# A nanobody against a bacterial acyl-CoA thioesterase

The starting design is a 116-residue nanobody that sits across helices and loops of a bacterial acyl-CoA thioesterase. All structures and outcomes here are computed, so any statement about binding is a prediction from a modeled interface and has not been measured.

Target: MQMEPLRVRVRYAETDQMGVAHHAAYLVWFEAARTEYLRFLGFSYRHLEESGLFLPVVESLCRYRDPVTYDDVLKITARLQELRRVRITLAYRACKEDDSLSAEGYTVHALLNREGKPVSFPADLRAALAAALGSTK

Starting nanobody: QVQLQESGGGLVQAGGSLRLSCAASGNISSLGFRGWYRQAPGKEREFVAGINGDDTAYADSVKGRFTISRDNAKNTVYLQMNSLKPEDTAVYYCAALDGRRFKLYWGQGTQVTVSS

Structure prediction before any mutation:
């Protein structure tokens, strides 16, 4: 399942002395896209947390292909890549307006309770996530 | 509890169109996400299209051919299926997610058969 891309205009404050977007900015943009993806599925981080469930990042990776600079526009997509009993993996792409790839990556998340203990996804939420995964076979 | 009722399935020739409807009733105030899934014989159930507020999403295989829409006054979600192909043959299920309770509701399903 894939939503319409999140559009981000690169801000001057997000660039470094090399005149290009700082590598860490991509992780913030990936987070924004992930947040909208989960909200679209009907469960925001806020709703999870109100239920005593937390979904922290336990691993992240970004591969930088082509730099962008101030005032460039990126199209950010997020999609669910893997679903395990207590973990999910999301994959990301940051594309320029001409659809050329600027960066790609992933984050791995663990589902934790208020005590910080890994817990299984609620059954119906797991079913919705699994069905949205689509092509993992 | 929430009840979902599909209608509009049937037999259609390739290239044809169908419109599926899914009416929701019961305790629907906390439903956000509404969607369509399908299951072909021998395959797992897969996502087709979803809507939440003004946002929509589609499976790659149906993008440009299928359109999801909502009539809030009737609590009904529609799937307009154009340019149908034999590979679209499946039982179509509507779904609704109560994200506050993490409860996913399913309809009974409606058969769509696309002949070549």
């Amino acid at each position: 399942m894939q939503m319409e891309p999140l559009r981000v205009r690169v801000r001057y404050a997000e660039t470094d002395q090399m005149g290009v977007a700082h590598h860490a900015a991509y992780l913030v943009w990936f987070e924004a896209a992930r947040t909208e993806y989960l909200r679209f599925l009907g469960f925001s981080y806020r709703h999870l947390e109100e239920s005593g469930l937390f979904l922290p990042v336990v691993e992240s990776l970004c591969r930088y292909r082509d730099p962008v600079t101030y005032d460039d526009v990126l199209k950010i997509t997020a999609r669910l890549q893997e679903l395990r009993r207590v973990r999910i993996t999301l994959a990301y792409r940051a594309c320029k307006e001409d659809d050329s790839l600027s960066a790609e990556g992933y984050t791995v998340h663990a589902l934790l309770n208020r005590e910080g203990k890994p817990v299984s996804f609620p059954a119906d939420l797991r079913a919705a996530l699994a069905a949205a995964l689509g092509s993992t076979k | 509890q929430v009840q979902l009722q599909e209608s509009g399935g049937g037999l259609v020739q390739a290239g044809g169109s169908l419109r599926l409807s899914c009416a929701a009733s019961g305790n629907i105030s906390s439903l956000g996400f509404r969607g369509w899934y399908r299951q072909a014989p021998g395959k797992e159930r897969e996502f087709v299209a979803g809507i939440n507020g003004d946002d929509t999403a589609y499976a790659d295989s149906v993008k440009g051919r299928f359109t999801i829409s909502r009539d809030n006054a009737k609590n009904t979600v529609y799937l307009q299926m154009n340019s149908l192909k034999p590979e679209d043959t499946a039982v179509y299920y509507c779904a609704a997610l109560d994200g506050r309770r993490f409860k996913l509701y399913w309809g009974q399903g409606t058969q769509v058969t696309v002949s070549s």

Numbering runs sequentially along each chain, without an antibody scheme. The nanobody's F33 in CDR1 and N52, D55 and A57 in CDR2 gather around the target's F40, near the end of a helix. CDR3 reaches from the target's G42 and H47 to a later helix bearing D124, which forms a salt bridge with the nanobody's K103. Framework residues meet the target's M1, A131 and K137.

Each step mutates the nanobody and is compared with the best design so far, the incumbent.

## CDR1 and CDR2 around the target's F40

Step 1 changes F to W at position 33 and N to Y at position 52. F33 lies against the target's F40 and L41, while N52 touches F40 and hydrogen-bonds to the backbone of R39 and F40. The variant is a far poorer predicted binder, with no reliable placement on the target. Two enlarged side chains may crowd the same helix end, and tyrosine is unlikely to reproduce asparagine's short-range hydrogen bonds.

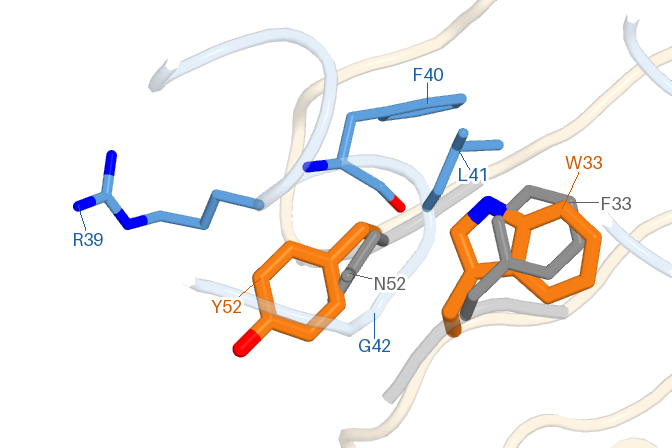
N to Y at 52 and F to W at 33, laid onto the earlier pose near target R39 to G42, with old side chains gray, new ones orange and target residues blue. Each close-up shows one of several predicted models, with close polar atoms joined by dashes; the discussion ignores those that don't recur across predictions.

Step 2 puts G to Y at position 50 together with D to H at position 55. G50 only grazes the target's F40, and D55 rests against it. The calculation strongly disfavors the pair and gives no dependable pose. A ring may not fit where glycine had no side chain, though the histidine could also contribute.

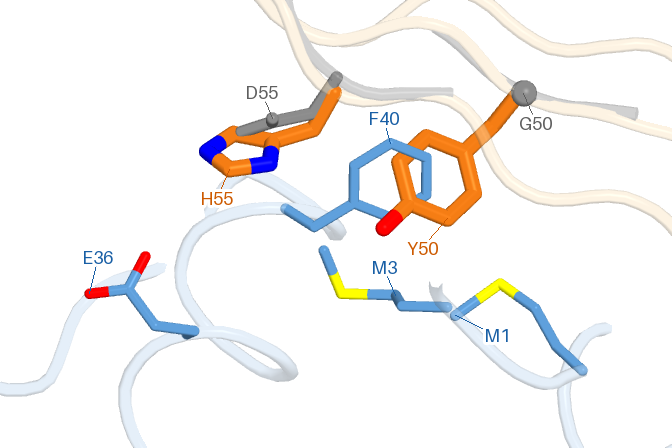
G to Y at 50 and D to H at 55, laid onto the earlier pose beside target M1, M3, E36 and F40.

In step 3, I to L at position 51 accompanies A to F at position 57. The isoleucine hardly reaches the target's F40, whereas the alanine nestles against M1, M3 and F40. This is computed to be highly unfavorable, and the docking becomes uncertain. Alanine's snug site may have no room for a ring.

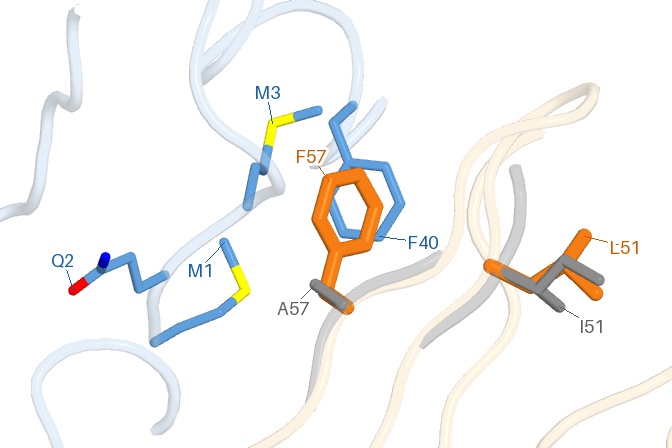
A to F at 57 and I to L at 51, laid onto the earlier pose by target M1, Q2, M3 and F40.

## The flanks at the target's E36 and D124

Step 4 changes D to R at position 55, which touches the target's F40, and L to W at position 97, a CDR3 residue touching G42. The result is a better predicted binder and becomes the incumbent, carrying both mutations forward.

R55 keeps the F40 contact, adds M3 and forms a salt bridge with the target's E36, a natural partner for arginine but not for aspartate. W97 hydrogen-bonds to the backbone of the target's L41 and G42 and reaches across to D124, L125 and A128. Its indole offers both a donor and a broad face, plausibly tying the two patches together. Either mutation, or both, could account for the gain, which comes despite the nanobody's E44, A57 and R100 losing touch with the target's K137, M1 and H47, respectively.

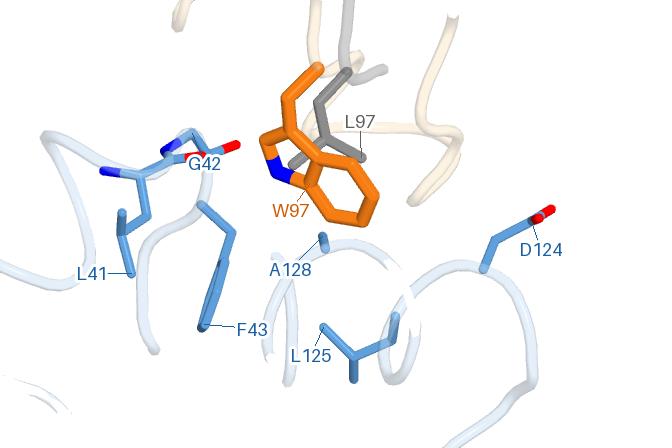
L to W at 97 among target L41, G42, F43, D124, L125 and A128.

Step 5 tries T to I at position 56 and L to D at position 104. T56 skims the target's M3, E4 and F40, and L104 now leans on A127. The pair is heavily disfavored by the calculation, leaving no trustworthy pose. A carboxylate close to the target's D124 could be repelled, but the effect of the isoleucine cannot be separated out.

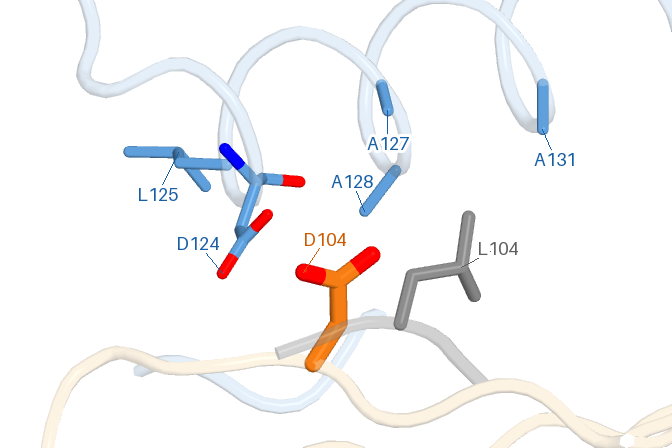
L to D at 104 beside target D124, L125, A127, A128 and A131.

Step 6 makes R to L at position 55 and L to G at position 104. The arginine touches the target's M3 and F40 and pairs with E36, while the leucine contacts A127. The variant is a poorer predicted binder. L55 retains the nonpolar contacts without the salt bridge, and G104 trades the A127 contact for a backbone hydrogen bond to D124. The nanobody's A57 and R100 regain their lost partners, apparently too little to make up for the missing charge and side chain.

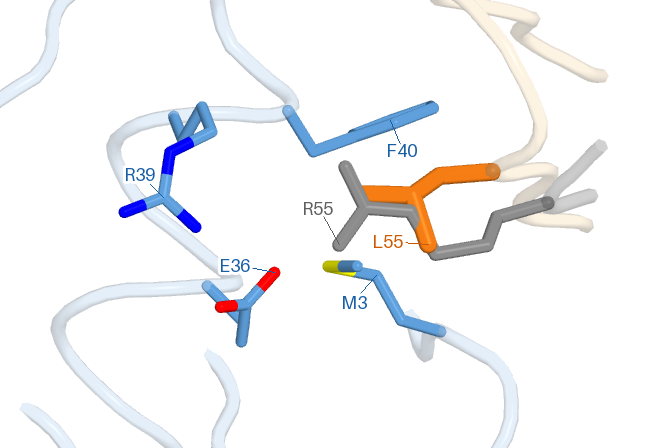
R to L at 55 near target M3, E36, R39 and F40.

Step 7 reverts W to L at position 97 and adds G to R at position 99. W97 spans the target's L41, G42 and D124 helix, and G99 shares a backbone hydrogen bond with G42. These mutations are computed to be very unfavorable. L97 contacts only G42, R99 merely brushes it, and the nanobody's L104 leaves A127, although CDR2 gains contacts with the target's M1 and Q2. Loss of the tryptophan bridge is a likely cost, mixed with whatever arginine does to the loop.

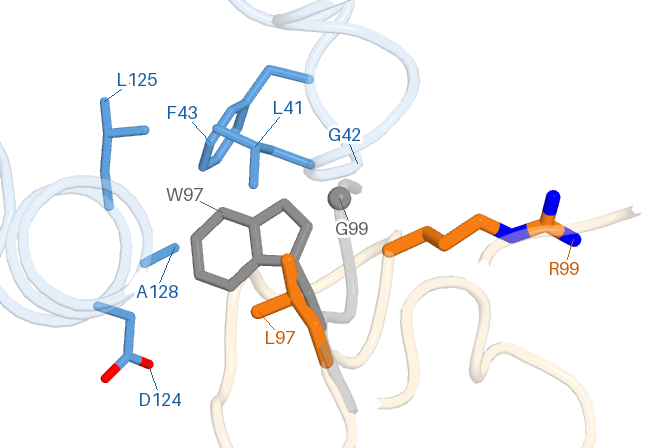
W to L at 97 and G to R at 99, with target L41 to F43, D124, L125 and A128.

Step 8 mutates R to I at position 55 and K to H at position 103, whose original side chains form salt bridges with the target's E36 and D124, respectively. The calculation disfavors this by a wide margin. I55 touches only F40, and H103 still contacts and hydrogen-bonds to D124, but both salt bridges are gone. A mostly neutral histidine is probably a weak substitute for lysine, and, as in step 6, an aliphatic residue cannot pair with E36.

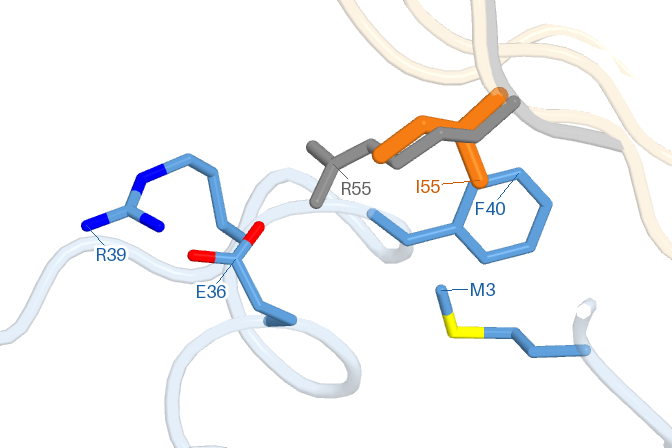
R to I at 55 near target M3, E36, R39 and F40.

## The target's M1, F40 and L41 patch

Step 9 brings F to L at position 33 and Y to D at position 58. In the incumbent, F33 contacts the target's M1, F40 and L41, while Y58 just reaches Q2. The combination is computed to be unfavorable. L33 holds on to F40 and L41 but loses M1, and D58 remains marginal. Leucine may preserve the hydrophobic character while covering less of the patch.

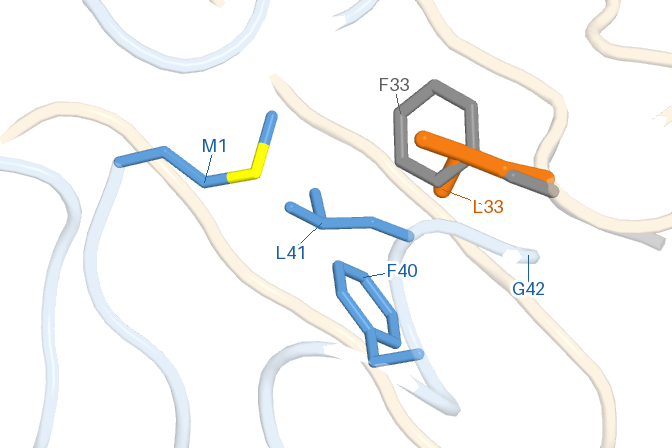
F to L at 33 against target M1, F40, L41 and G42.

Step 10 pairs F to H at position 33, on that same patch, with I to V at position 51, which has only slight contact with the target's F40. This is a much poorer predicted binder. H33 keeps F40 and L41 but loses M1, and V51 stays peripheral. Elsewhere, the nanobody's A57, Y58 and L104 gain interactions with the target's M1, Q2 and D124. The contacts alone do not explain so large a drop; burying a polar ring among hydrophobic residues may be part of it.

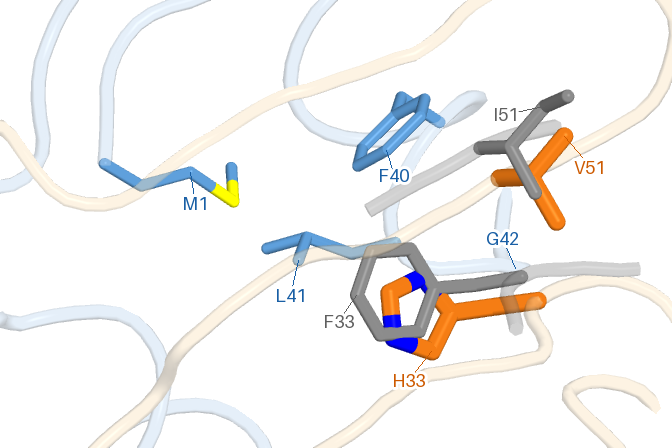
F to H at 33 and I to V at 51, beside target M1, F40, L41 and G42.

## CDR3 along the target's G42 loop

Step 11 changes G to P at position 99 and F to V at position 102. G99 hydrogen-bonds to the target's G42 through the backbone, and F102 lies against F43, L48 and L125. The variant is sharply disfavored by the calculation. P99 only brushes G42, S44 and H47, and V102 contacts just P122, though the nanobody's R100 regains H47. Proline may constrain the loop awkwardly, and valine may be too short for this hydrophobic site.

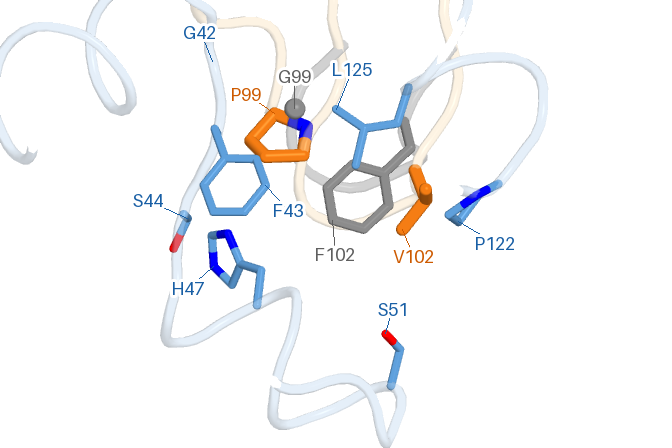
F to V at 102 and G to P at 99, among target G42 to S44, H47, S51, P122 and L125.

## The nanobody's face opposite the target's F40 and G42

Step 12 introduces G to F at position 50 and Y to W at position 58, where the old residues graze the target's F40 and Q2, respectively. The outcome is a far poorer predicted binder. F50 meets M1 and A131, and W58 makes no lasting contact. The nanobody's F33 leaves F40 and picks up A128, while its framework gains the target's G134 and K137. This suggests that bulk at position 50 pushes the nanobody out of register.

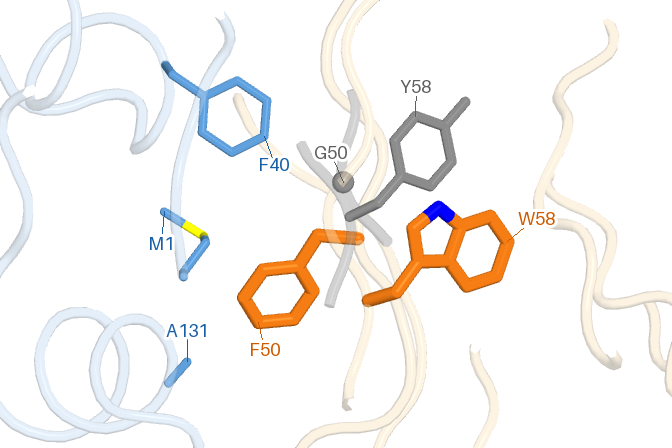
G to F at 50 and Y to W at 58, with target M1, F40 and A131.

Step 13 revisits those lightly touching residues with G to R at position 50 and Y to Q at position 58. The calculation strongly disfavors them and cannot settle on a pose. Arginine is flexible but still large, which is consistent with a shortage of space at position 50.

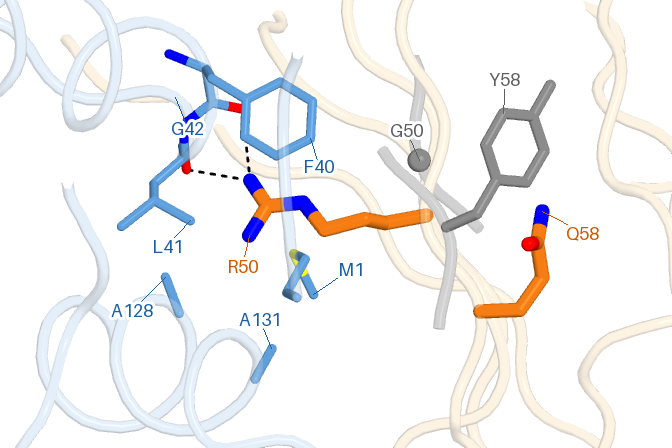
G to R at 50 and Y to Q at 58, near target M1, F40 to G42, A128 and A131.

Step 14 takes N to I at position 52 and T to V at position 56. N52 hydrogen-bonds to the backbone of the target's R39 and F40, while T56 skims M3, E4 and F40. The pair is computed to be highly unfavorable, with no credible docking. Isoleucine has no polar group to offer that backbone, a likely source of the penalty.

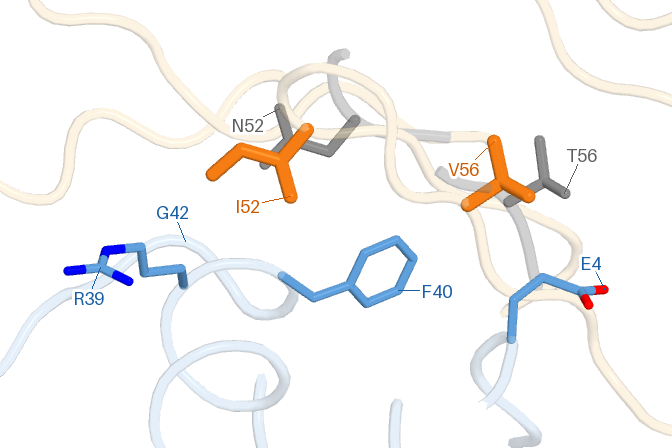
N to I at 52 and T to V at 56, by target E4, R39, F40 and G42.

Step 15 combines F to A at position 33, which covers the target's M1, F40 and L41, with I to R at position 51, at the fringe of F40. The variant is a much poorer predicted binder, and its placement is unresolved. Alanine would leave the hydrophobic patch uncovered, and arginine may disturb the nanobody's own packing.

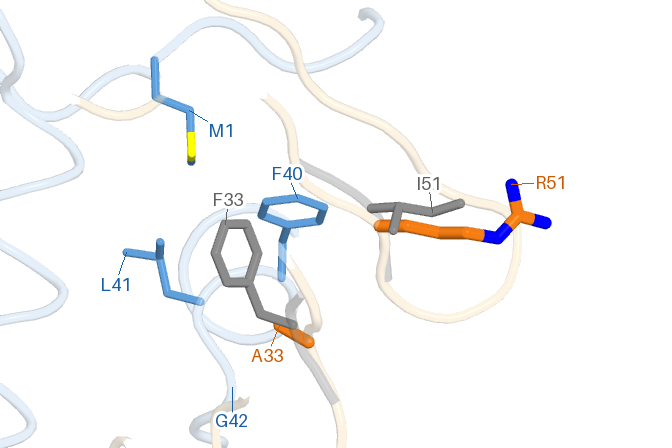
F to A at 33 and I to R at 51, near target M1, F40, L41 and G42.

Step 16 makes G to Y at position 50 and G to L at position 99. The first glycine scarcely meets the target's F40, and the second hydrogen-bonds to G42. Again the calculation heavily disfavors the variant and yields no reliable pose. Tyrosine at 50 also appeared in step 2, so it may be enough to explain this without the leucine.

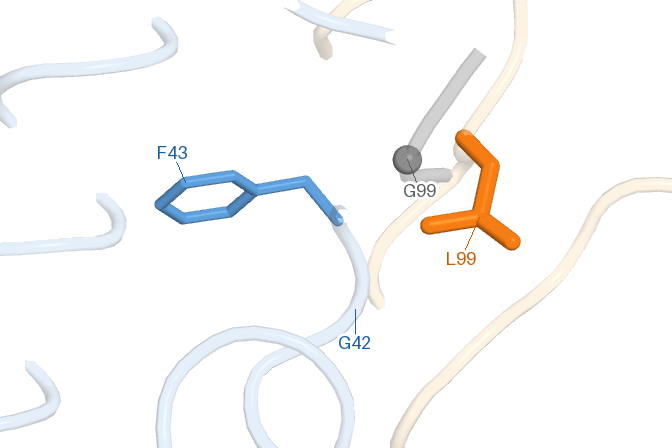
G to L at 99, laid onto the earlier pose beside target G42 and F43.

Step 17 uses N to M at position 52, the partner of the target's R39 and F40 backbone, and T to I at position 56, in light contact with M3, E4 and F40. This is computed to be very unfavorable, and no convincing complex emerges. Methionine cannot replace the amide's hydrogen bonds, though isoleucine at 56, also present in step 5, is equally suspect.

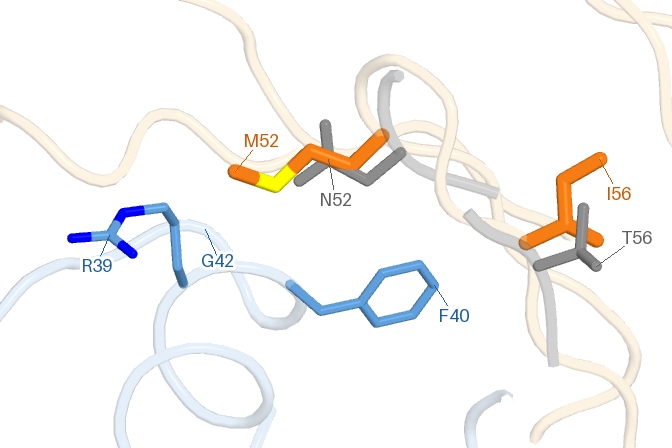
N to M at 52 and T to I at 56, next to target R39, F40 and G42.

## CDR3 at the target's H47 and L48

Step 18 changes G to S at position 99 and F to L at position 102. The glycine has its backbone hydrogen bond to the target's G42, and the phenylalanine contacts F43, L48 and L125. The pair is favored by the calculation, and both mutations enter the incumbent.

S99 exchanges the G42 bond for one with the target's H47, while L102 only brushes L48, S51, D124 and L125. The nanobody's R100 returns to H47, and L104 regains its backbone hydrogen bond to D124. Neither the glycine's bond nor the aromatic ring is therefore indispensable. A small polar residue and a less bulky neighbor may let the loop settle better, though their contributions are not isolated.

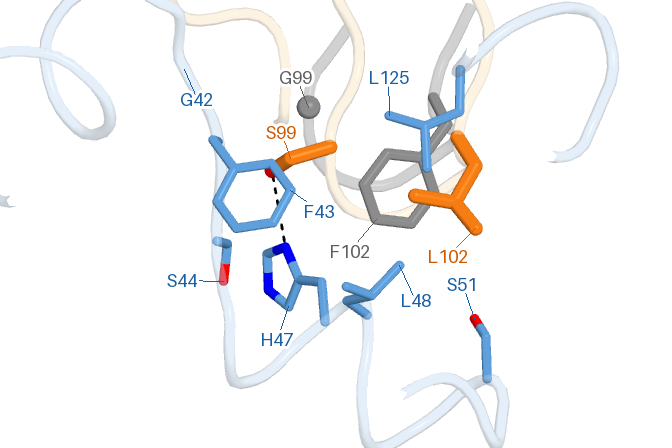
F to L at 102 and G to S at 99, among target G42 to S44, H47, L48, S51 and L125.

## The whole interface

The best design overall comes from step 18 and carries R55, W97, S99 and L102. It is a far better predicted binder than the start, although confidence in its modeled interface is only moderate.

Final nanobody: QVQLQESGGGLVQAGGSLRLSCAASGNISSLGFRGWYRQAPGKEREFVAGINGDRTAYADSVKGRFTISRDNAKNTVYLQMNSLKPEDTAVYYCAAWDSRRLKLYWGQGTQVTVSS

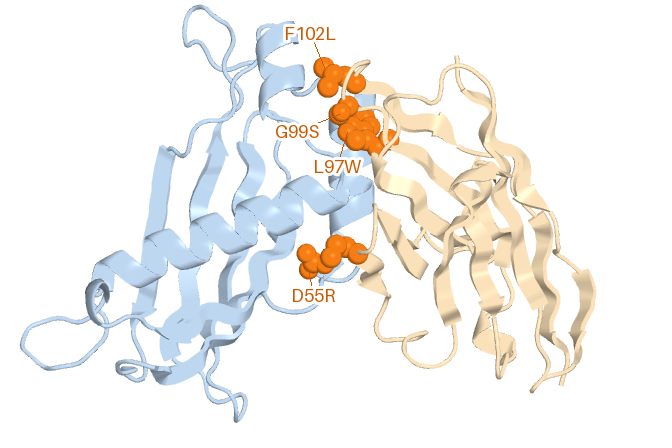
The final complex, with the target pale blue, the nanobody pale orange and the side chains that differ from the start as orange spheres.

Because mutations came in pairs, the preferences at individual positions are inferences. Around the target's F40, the predictions favor a close fit: phenylalanine at nanobody position 33 over the hydrophobic patch, asparagine at 52 for the target's backbone, and small residues at 50 and 57. On either side, they favor positive charges facing the target's acids, with R55 at E36 and K103 at D124.

In CDR3, they favor tryptophan at 97 bridging the target's G42 and the D124 helix, and leucine at 104 along that helix. Serine at 99, hydrogen-bonded to the target's H47, is favored in company with leucine at 102.

The predictions argue against bulk at nanobody positions 50 and 57, replacing F33 or N52, and giving up the salt bridges. They also caution against hydrophobic substitutes for T56, arginine, proline or leucine at 99, and an acid at 104 beside the target's D124.